# Editing a minibinder against a Smittium mitochondrial Rho GTPase

The surface this minibinder covers is built from several short helices and their connecting loops. It mixes greasy side chains (phenylalanine, isoleucine, leucine and methionine) with amides and a generous scattering of acids. It belongs to the mitochondrial Rho GTPase of Smittium, and the sequence used here may be just one domain of that protein. Nothing below is measured: every structure and every outcome is computed.

Target: MPPSDPPKIEPSSPIPEITDSIDELDITGYATLVTDDFDITEALEAALNEIFSRYDKDNDGFLNDSELDNFATFTNGQPFTPEEKADISENLDCSETTGHLSLSGFIQMYALQTCAGDEQETWKDLLKHGYNSNLLLSQK

Starting binder: SKELLEEIKKLRSQLGSKVGFTKSNVRKLIKVILDNAGELDDPEIRHEVENIVKILEAAFKFYPEIIELVEELEAQL

Predicted starting complex, target first:
Amino acid sequence: MPPSDPPKIEPSSPIPEITDSIDELDITGYATLVTDDFDITEALEAALNEIFSRYDKDNDGFLNDSELDNFATFTNGQPFTPEEKADISENLDCSETTGHLSLSGFIQMYALQTCAGDEQETWKDLLKHGYNSNLLLSQK
Amino acid sequence: SKELLEEIKKLRSQLGSKVGFTKSNVRKLIKVILDNAGELDDPEIRHEVENIVKILEAAFKFYPEIIELVEELEAQL
């Protein structure tokens, strides 16, 4: 994983550094994730399908606990809590046999997040997976 | 009231977290609105509630099991 930004080194500055976490993602001009009719775009659906496939190592259309933990750790820095996993299995599409999150449930999770007004968080995850502002997979 | 408006916005914000759109959180938001239905005369609160209805209608496309909760809220408007 390359670092997101070059390090900043200012060893002789007496003034407090203003590089704290004010770094909010400005998504002005980015591709549309949800239409005015509140449908997710085909581009978002395709991107989420591709991202899901990175974690679904056996291509069975579901993420087991370890695969889900890998996803959560990559996007959020830690695995989902037991409470979050219970919420996933209770509210998102999951296997009735194993309780594992399906592709449809993965897309549902992001669609709900985006429709509920947190499009910036959806974009942060897309960018972290290598997508650019046009929802195209960029060279890293 | 301003306190109610901020509570409604906070609960709506929880729906936007990655796994925060749950029936439990939708019920909690709707209950706060319905318990305070007398404040729907306030234009800022009514605007926020109307925005929440639009969000829930959009979310119904991806989570249809919330229909009964959405209908409860719409009946107050």
């Amino acid at each position: 994983m390359p670092p997101s930004d070059p390090p900043k080194i200012e060893p002789s500055s007496p003034i407090p550094e203003i590089t704290d976490s004010i770094d909010e993602l400005d998504i002005t001009g980015y591709a549309t994730l949800v239409t005015d009719d509140f449908d997710i775009t085909e581009a978002l659906e395709a991107a989420l399908n591709e991202i899901f496939s990175r974690y679904d190592k056996d291509n069975d259309g579901f993420l087991n606990d370890s695969e889900l933990d890998n996803f959560a750790t990559f996007t959020n820095g830690q695995p989902f809590t037991p409470e979050e996993k219970a919420d996933i299995s209770e509210n998102l599409d999951c296997s009735e046999t194993t309780g594992h999150l399906s592709l449809s449930g993965f897309i549902q999770m992001y669609a709900l997040q985006t429709c509920a007004g947190d499009e910036q968080e959806t974009w942060k995850d897309l960018l972290k997976h290598g997508y650019n502002s046009n929802l195209l997979l960029s060279q890293k | 009231s301003k306190e109610l408006l901020e509570e409604i916005k906070k609960l709506r914000s929880q729906l936007g977290s990655k796994v925060g759109f749950t029936k439990s959180n939708v019920r909690k938001l709707i209950k706060v609105i319905l318990d305070n239905a007398g404040e729907l005369d306030d234009p800022e609160i009514r605007h926020e509630v109307e925005n929440i209805v639009k969000i829930l209608e959009a979310a119904f496309k991806f989570y249809p099991e919330i229909i009964e909760l959405v209908e409860e809220l719409e009946a107050q408007l």

The 77-residue binder starts out touching the target in two main places. A loop carrying binder Lys18, Val19, Phe21 and Thr22 lies against target residues that include Phe80, Ile88 and Leu112. Helix 3 of the binder and the loop after it, with Phe62 and Tyr63, reach target Phe38, Asn91, Leu112 and Cys115. All edits are to the binder, and each variant is compared with the working design, the best one so far.

1. What does V19F do in the loop after helix 1? Prediction: binding is sharply reduced. The phenylalanine touches target Phe80, Glu84 and Ile88, just as the valine does, but the binder shifts. Despite a few new contacts elsewhere, binder Lys18 loses its packing against target Phe71, Phe80 and Met109. The larger ring may be accommodated at its neighbor's expense.

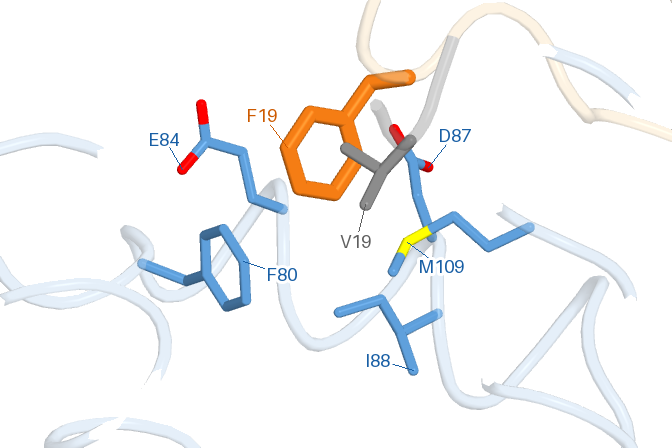
V19F beside target Phe80, Glu84, Asp87, Ile88 and Met109, with the old side chain in gray, the new one in orange and target residues in blue. Throughout, dashed lines are the polar contacts of just the one model drawn; the text goes by what most predictions agree on, which may be fewer bonds.

2. How does F62I fare in the loop after helix 3? Prediction: the edit is computed to be highly unfavorable. Binder Phe62 spreads across target Asp39, Ile40, Ala111, Leu112 and Cys115. Isoleucine keeps the backbone hydrogen bond to target Gln108 but packs only against that residue. A short, branched side chain apparently cannot cover the same ground as a flat ring.

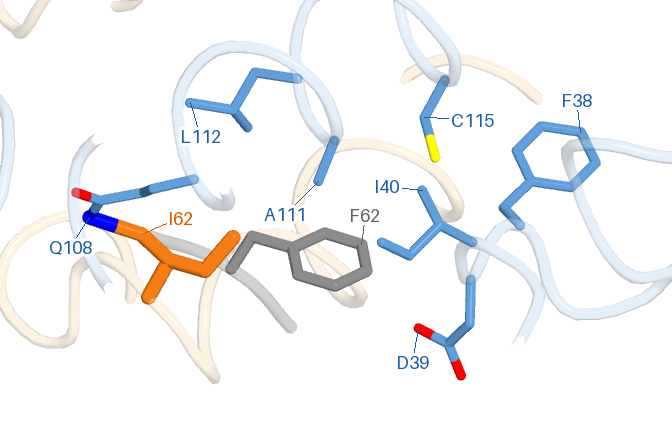
F62I with target Phe38, Asp39, Ile40, Gln108, Ala111, Leu112 and Cys115.

3. What happens when V19F is paired with F60Y? Prediction: the pair is expected to hurt badly. Binder Phe19 gives up target Glu84 and adds Leu92 and Met109, while binder Phe62 lets go of target Asp39. Loop position 60 has no lasting target contact with either ring. V19F alone carries a large predicted penalty, so the tyrosine need not be the cause.

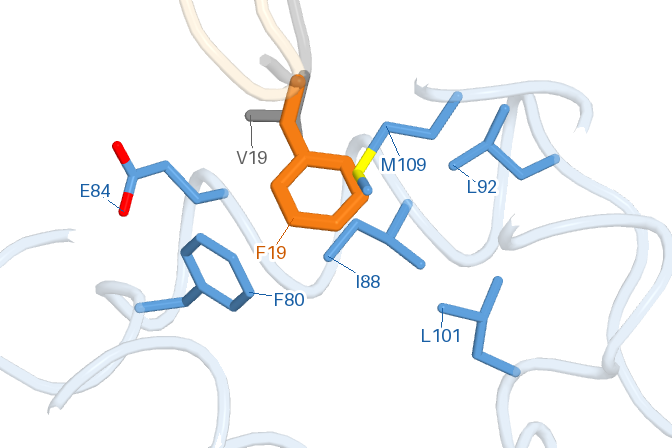
The V19F edit of this pair, with target Phe80, Glu84, Ile88, Leu92, Leu101 and Met109.

4. What comes of S17L, just after helix 1? Prediction: binding is essentially unchanged. Serine and leucine both merely graze target Gln113, and nearby binder Val19 trades target Glu84 for Asp87. The added hydrophobic bulk seems to find little to bury itself against, and the starting binder remains the working design.

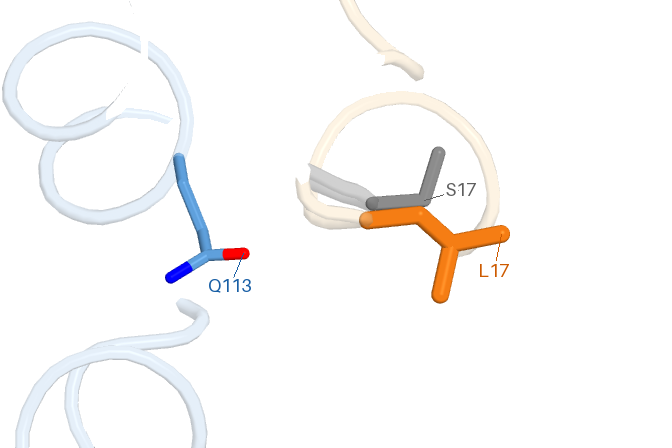
S17L next to target Gln113.

5. How does leucine do at position 62, as F62L? Prediction: it is strongly deleterious. Leucine holds on to target Ala111 and Leu112 and the backbone bond to Gln108, but misses Asp39, Ile40 and Cys115. Binder Lys23 also loses its backbone hydrogen bond to target Asn91. Together with F62I, this suggests that the site needs the ring's reach in this pose, beyond simple greasiness.

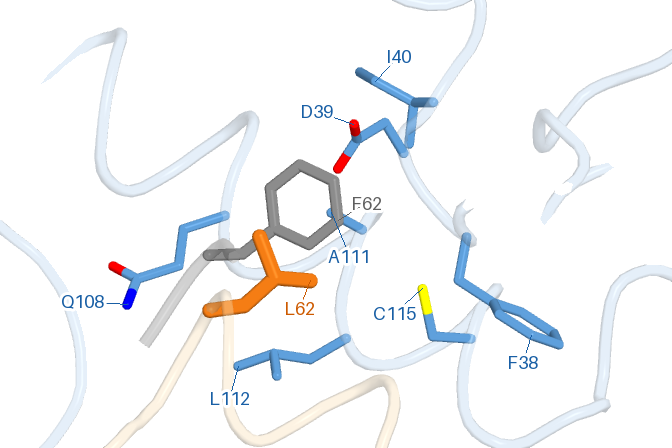
F62L among target Phe38, Asp39, Ile40, Gln108, Ala111, Leu112 and Cys115.

6. What do A58N and F60Y do together? Prediction: the combination is neutral. On helix 3, binder Ala58 rests against target Phe38 and Cys115, whereas asparagine touches only Phe38 and its amide finds no hydrogen-bond partner on the target. Position 60 again stays clear of the interface. Neither edit is carried forward.

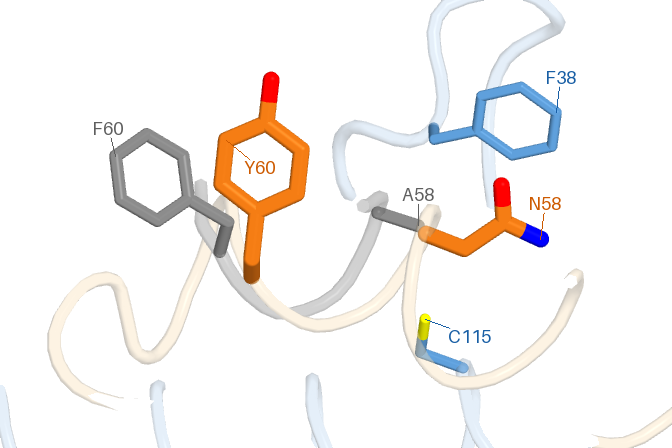
A58N and F60Y, shown with target Phe38 and Cys115.

7. What is the effect of S13K on helix 1? Prediction: the edit is tolerated, with no real gain or loss. Neither serine nor lysine keeps up a contact with the target. A positive charge might seem a natural match for an acidic protein, but this one has no partner, and the working design keeps its serine.

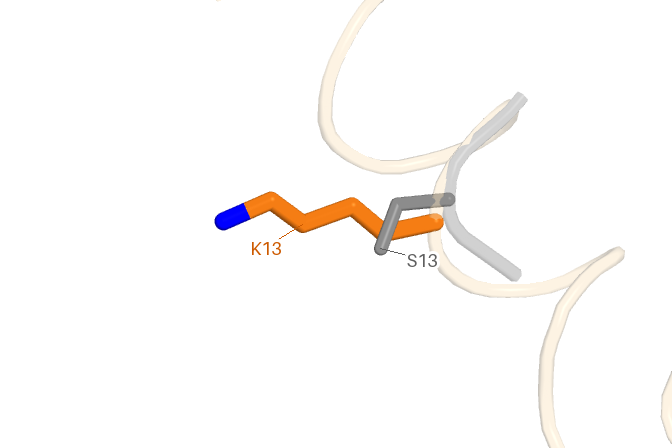
S13K, with no target residue close enough to be drawn.

8. How does K23H play out on helix 2? Prediction: it is severely damaging. Binder Lys23 hydrogen-bonds to target Asn91 through backbone, and with histidine the complex has no reliable modelled arrangement. A backbone bond could in principle survive the swap, so that contact does not explain the result.

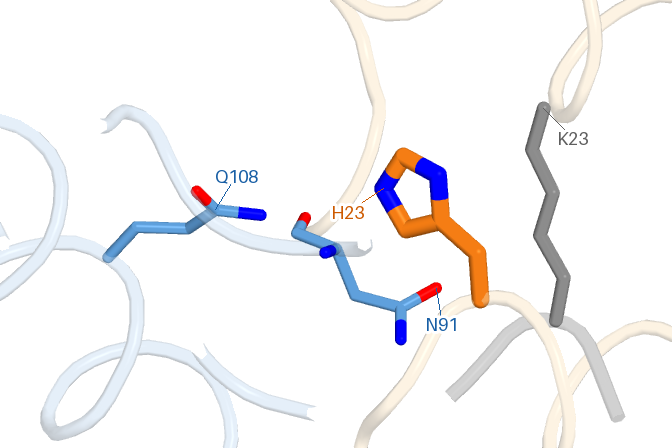
K23H near target Asn91 and Gln108.

9. What about V19F combined with A58N? Prediction: binding is improved, and this variant becomes the working design. Binder Asn58 now hydrogen-bonds to the backbone of target Asp37 and Phe38 and lies against Asp39, while Phe19 covers target Phe80, Glu84 and Ile88. The binder shifts, bringing its Phe21 onto target Asp87 and Ile88 and its Arg12 onto Ala116. Binder Lys18 loses the same packing as with V19F alone. Since neither edit offers a predicted gain in its earlier settings, the two probably cooperate, with the amide securing a pose that suits the ring.

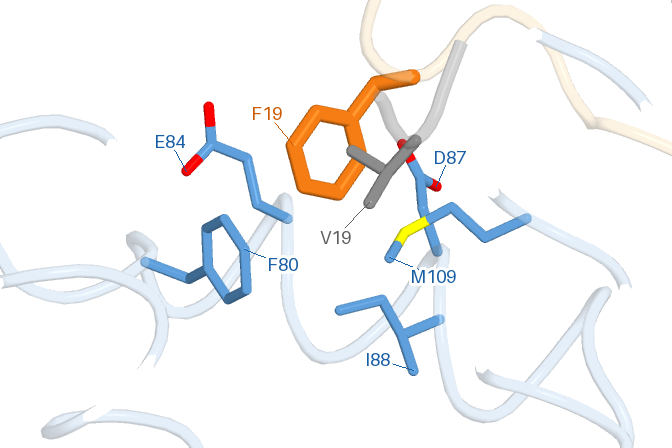
The V19F edit of this pair, with target Phe80, Glu84, Asp87, Ile88 and Met109.

10. What does F60Y do by itself in the working design? Prediction: it is computed to be very unfavorable. Binder Phe60 now sits against target Leu112, a contact that tyrosine does not keep. The binder moves again, forming some new contacts but losing those just gained by its Arg12 and Phe21. The hydroxyl may be awkward now that this ring is at the interface, which would also fit the neutral pair in variant 6, where it is not.

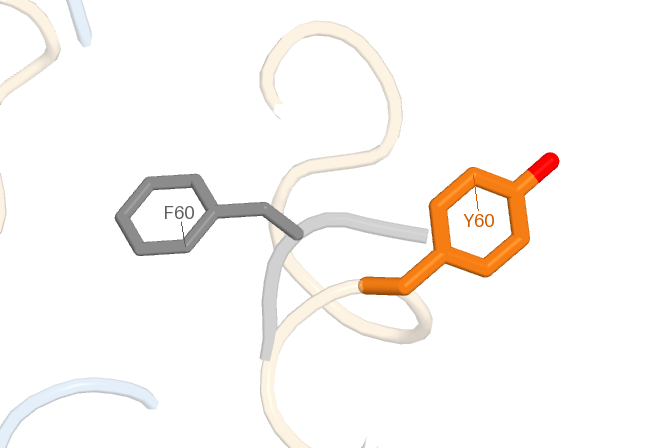
F60Y, with the old binder overlaid on the new pose and no target residue near enough to draw.

11. How does the design respond to D41E, in a binder loop? Prediction: the edit is expected to hurt a great deal. It keeps the charge and adds one methylene, and neither acid has a persistent contact with the target. The contacts offer no explanation, though an effect on the binder's own loop shape is possible.

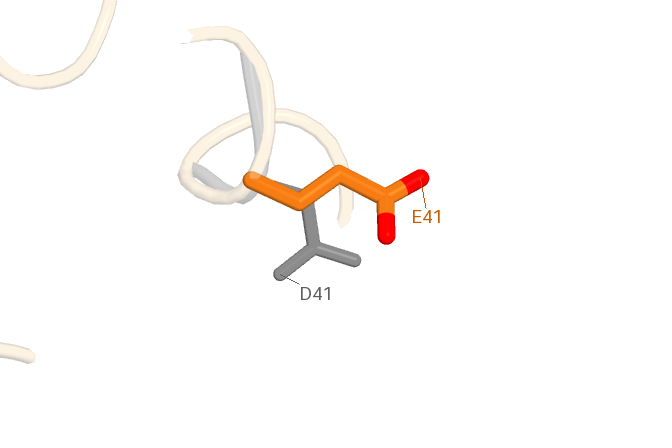
D41E, with the old binder overlaid on the new pose and no target residue near enough to draw.

12. What follows from Y63D, in the loop after helix 3? Prediction: the edit is beneficial and joins the working design. Binder Tyr63 packs against target Asn91 and Leu92 and hydrogen-bonds to the backbone of both, plus Asp93. Aspartate gives all of this up, while binder Lys23 gains packing against target Asn91. Removing the ring may let helix 2 settle closer, although the contacts account for the gain only weakly.

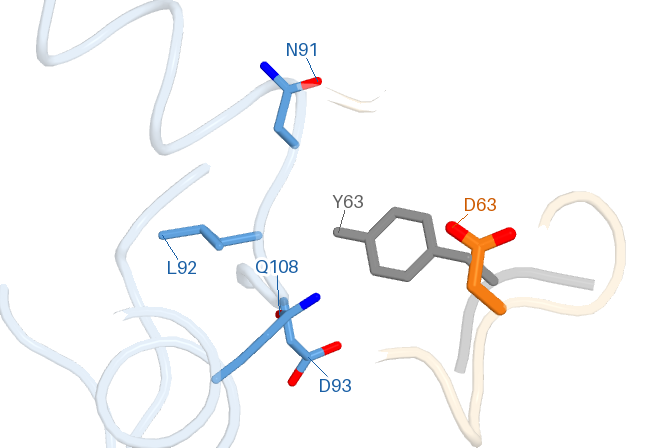
Y63D with target Asn91, Leu92, Asp93 and Gln108.

13. What does G16L do on helix 1? Prediction: it is highly deleterious. Binder Gly16 just brushes target Leu112, Gln113, Ala116 and Gly117, and with leucine no trustworthy placement of the binder emerges. Glycine's light contact probably reflects a close approach that leaves no room for a large side chain.

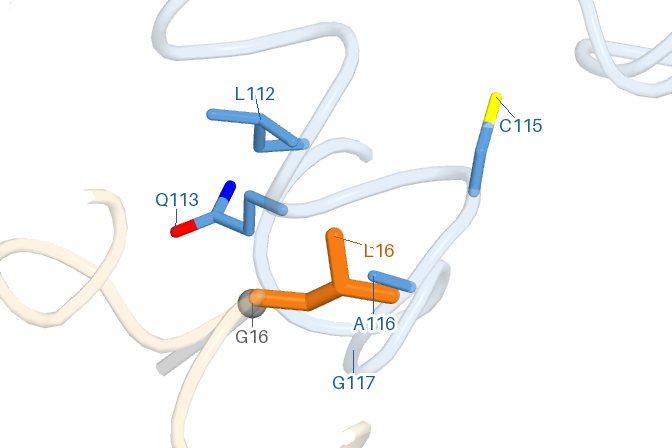
G16L overlaid on the earlier design's pose, with target Leu112, Gln113, Cys115, Ala116 and Gly117.

14. Where does K54Y on helix 3 leave the design? Prediction: binding is about the same. Binder Lys54 lies along target Asp37 and Phe38 and forms a salt bridge with Asp37. Tyrosine keeps both packing contacts without the charge pair. Either the bridge is worth little or the ring makes up for it, and lysine stays in the working design.

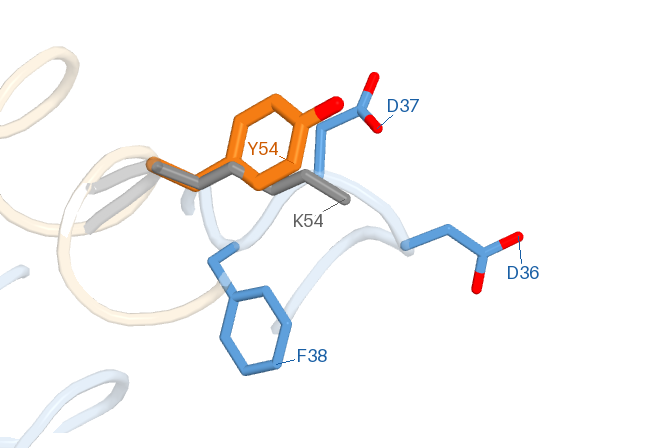
K54Y beside target Asp36, Asp37 and Phe38.

15. What happens on returning to valine with F19V? Prediction: the reversal is unfavorable. Valine keeps none of the ring's contacts with target Phe80, Glu84 and Ile88. Binder Leu15 also comes off target Leu112, and binder Phe21 off Met109. This isolates a predicted contribution from Phe19: valine reaches the patch in the starting binder but seems too short in the present design.

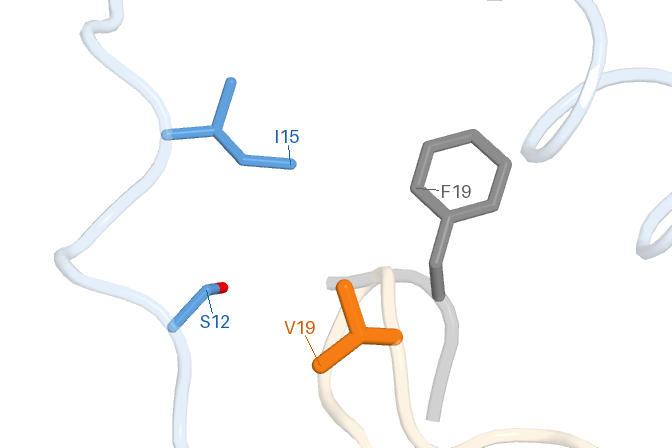
F19V, with the old binder overlaid on the new pose and target Ser12 and Ile15 drawn.

16. How do S13A and G16E fare together on helix 1? Prediction: the pair is very damaging. Binder Ser13 and Gly16 both skim target Ala116 and Gly117, and once they are replaced the binder's position is uncertain. The edits cannot be separated here, but crowding at position 16 would fit both the glutamate and the earlier leucine.

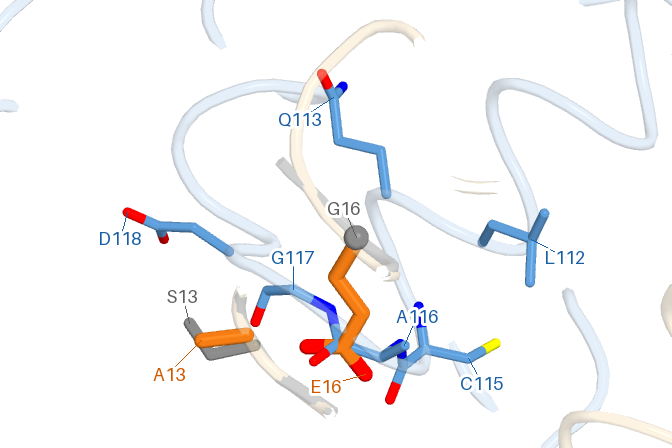
G16E and S13A overlaid on the earlier design's pose, with target Leu112, Gln113, Cys115, Ala116, Gly117 and Asp118.

17. What is the result of F19Y with I55V? Prediction: binding is greatly reduced. Binder Tyr19 gains a hydrogen bond to target Asn76 but loses Ile88. On helix 3, valine touches target Phe38, Cys115 and Ala116 just as isoleucine does. The hydroxyl could be drawing the ring off its hydrophobic patch, or the smaller valine could pack more loosely, and this variant cannot tell the two apart.

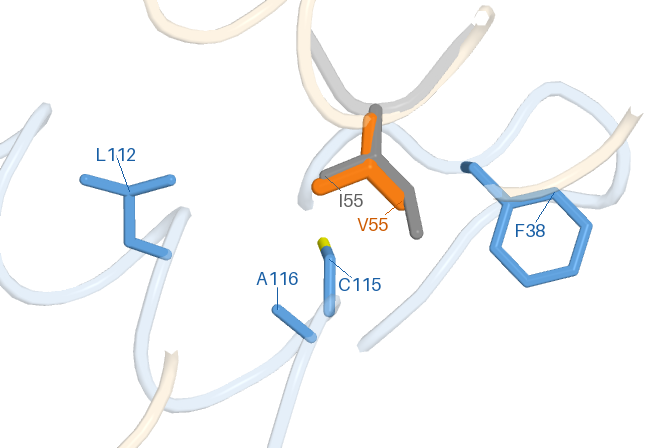
The I55V edit of this pair, with target Phe38, Leu112, Cys115 and Ala116.

18. And what of I55V with N58A? Prediction: the combination is expected to hurt substantially. No dependable model of the complex results. Alanine lacks the amide with which binder Asn58 can bond to the backbone of target Asp37 and Phe38, and valine trims the side chain facing Cys115 and Ala116. Both variants containing I55V fare poorly in the predictions, but neither isolates it.

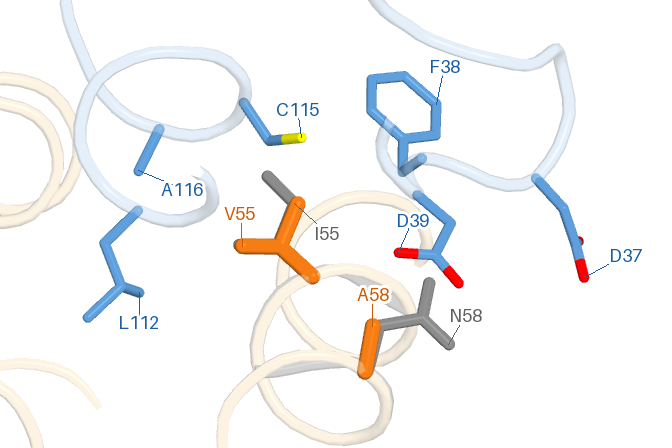
I55V and N58A overlaid on the earlier design's pose, with target Asp37, Phe38, Asp39, Leu112, Cys115 and Ala116.

The best design overall is variant 12, which carries V19F, A58N and Y63D. Its predicted binding is far better than that of the starting binder, and its interface is modelled with confidence.

Final binder: SKELLEEIKKLRSQLGSKFGFTKSNVRKLIKVILDNAGELDDPEIRHEVENIVKILENAFKFDPEIIELVEELEAQL

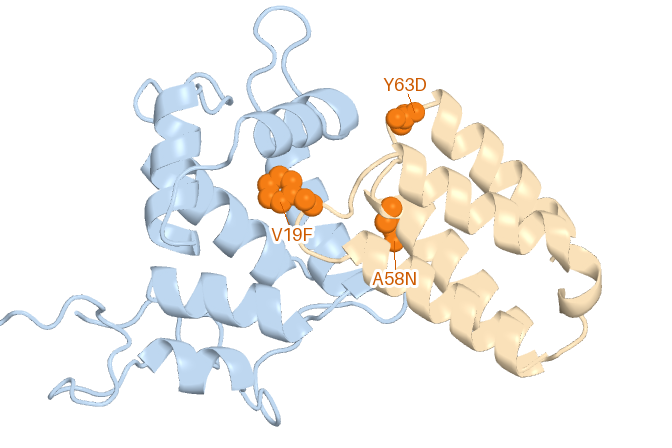
The whole final complex, with the target in pale blue, the binder in pale orange and the side chains that differ from the start as orange spheres.

So what does this target want? The predictions favor hydrophobic cover over its greasy patches. Binder Phe19 lies on target Phe80 and Ile88, Phe21 on Ile88, Leu92 and Met109, and Leu15 and Phe60 on Leu112, while Ile55 meets Phe38, Cys115 and Ala116.

Around those patches, the predictions favor well-placed polar groups. Binder Asn58 bonds to the backbone of target Asp37 and Phe38, and it should travel with Phe19, since their predicted gain appears when they come together. Binder Arg12 reaches target Ala116, Lys18 pairs with Asp125, and Lys23 holds Asn91. Aspartate is preferred to tyrosine at binder position 63, even without a steady contact of its own, and position 54 accepts lysine or tyrosine.

The predictions argue against bulky side chains at binder position 16, histidine at 23, glutamate at 41 and, in the final pose, tyrosine at 60. They also discourage replacing binder Phe62 with leucine or isoleucine, though that evidence comes from the starting pose and the ring is not among the final contacts. Above all, they favor judging each side chain in the pose it will occupy, because the same phenylalanine at position 19 is computed to be a liability in one design and an asset in another.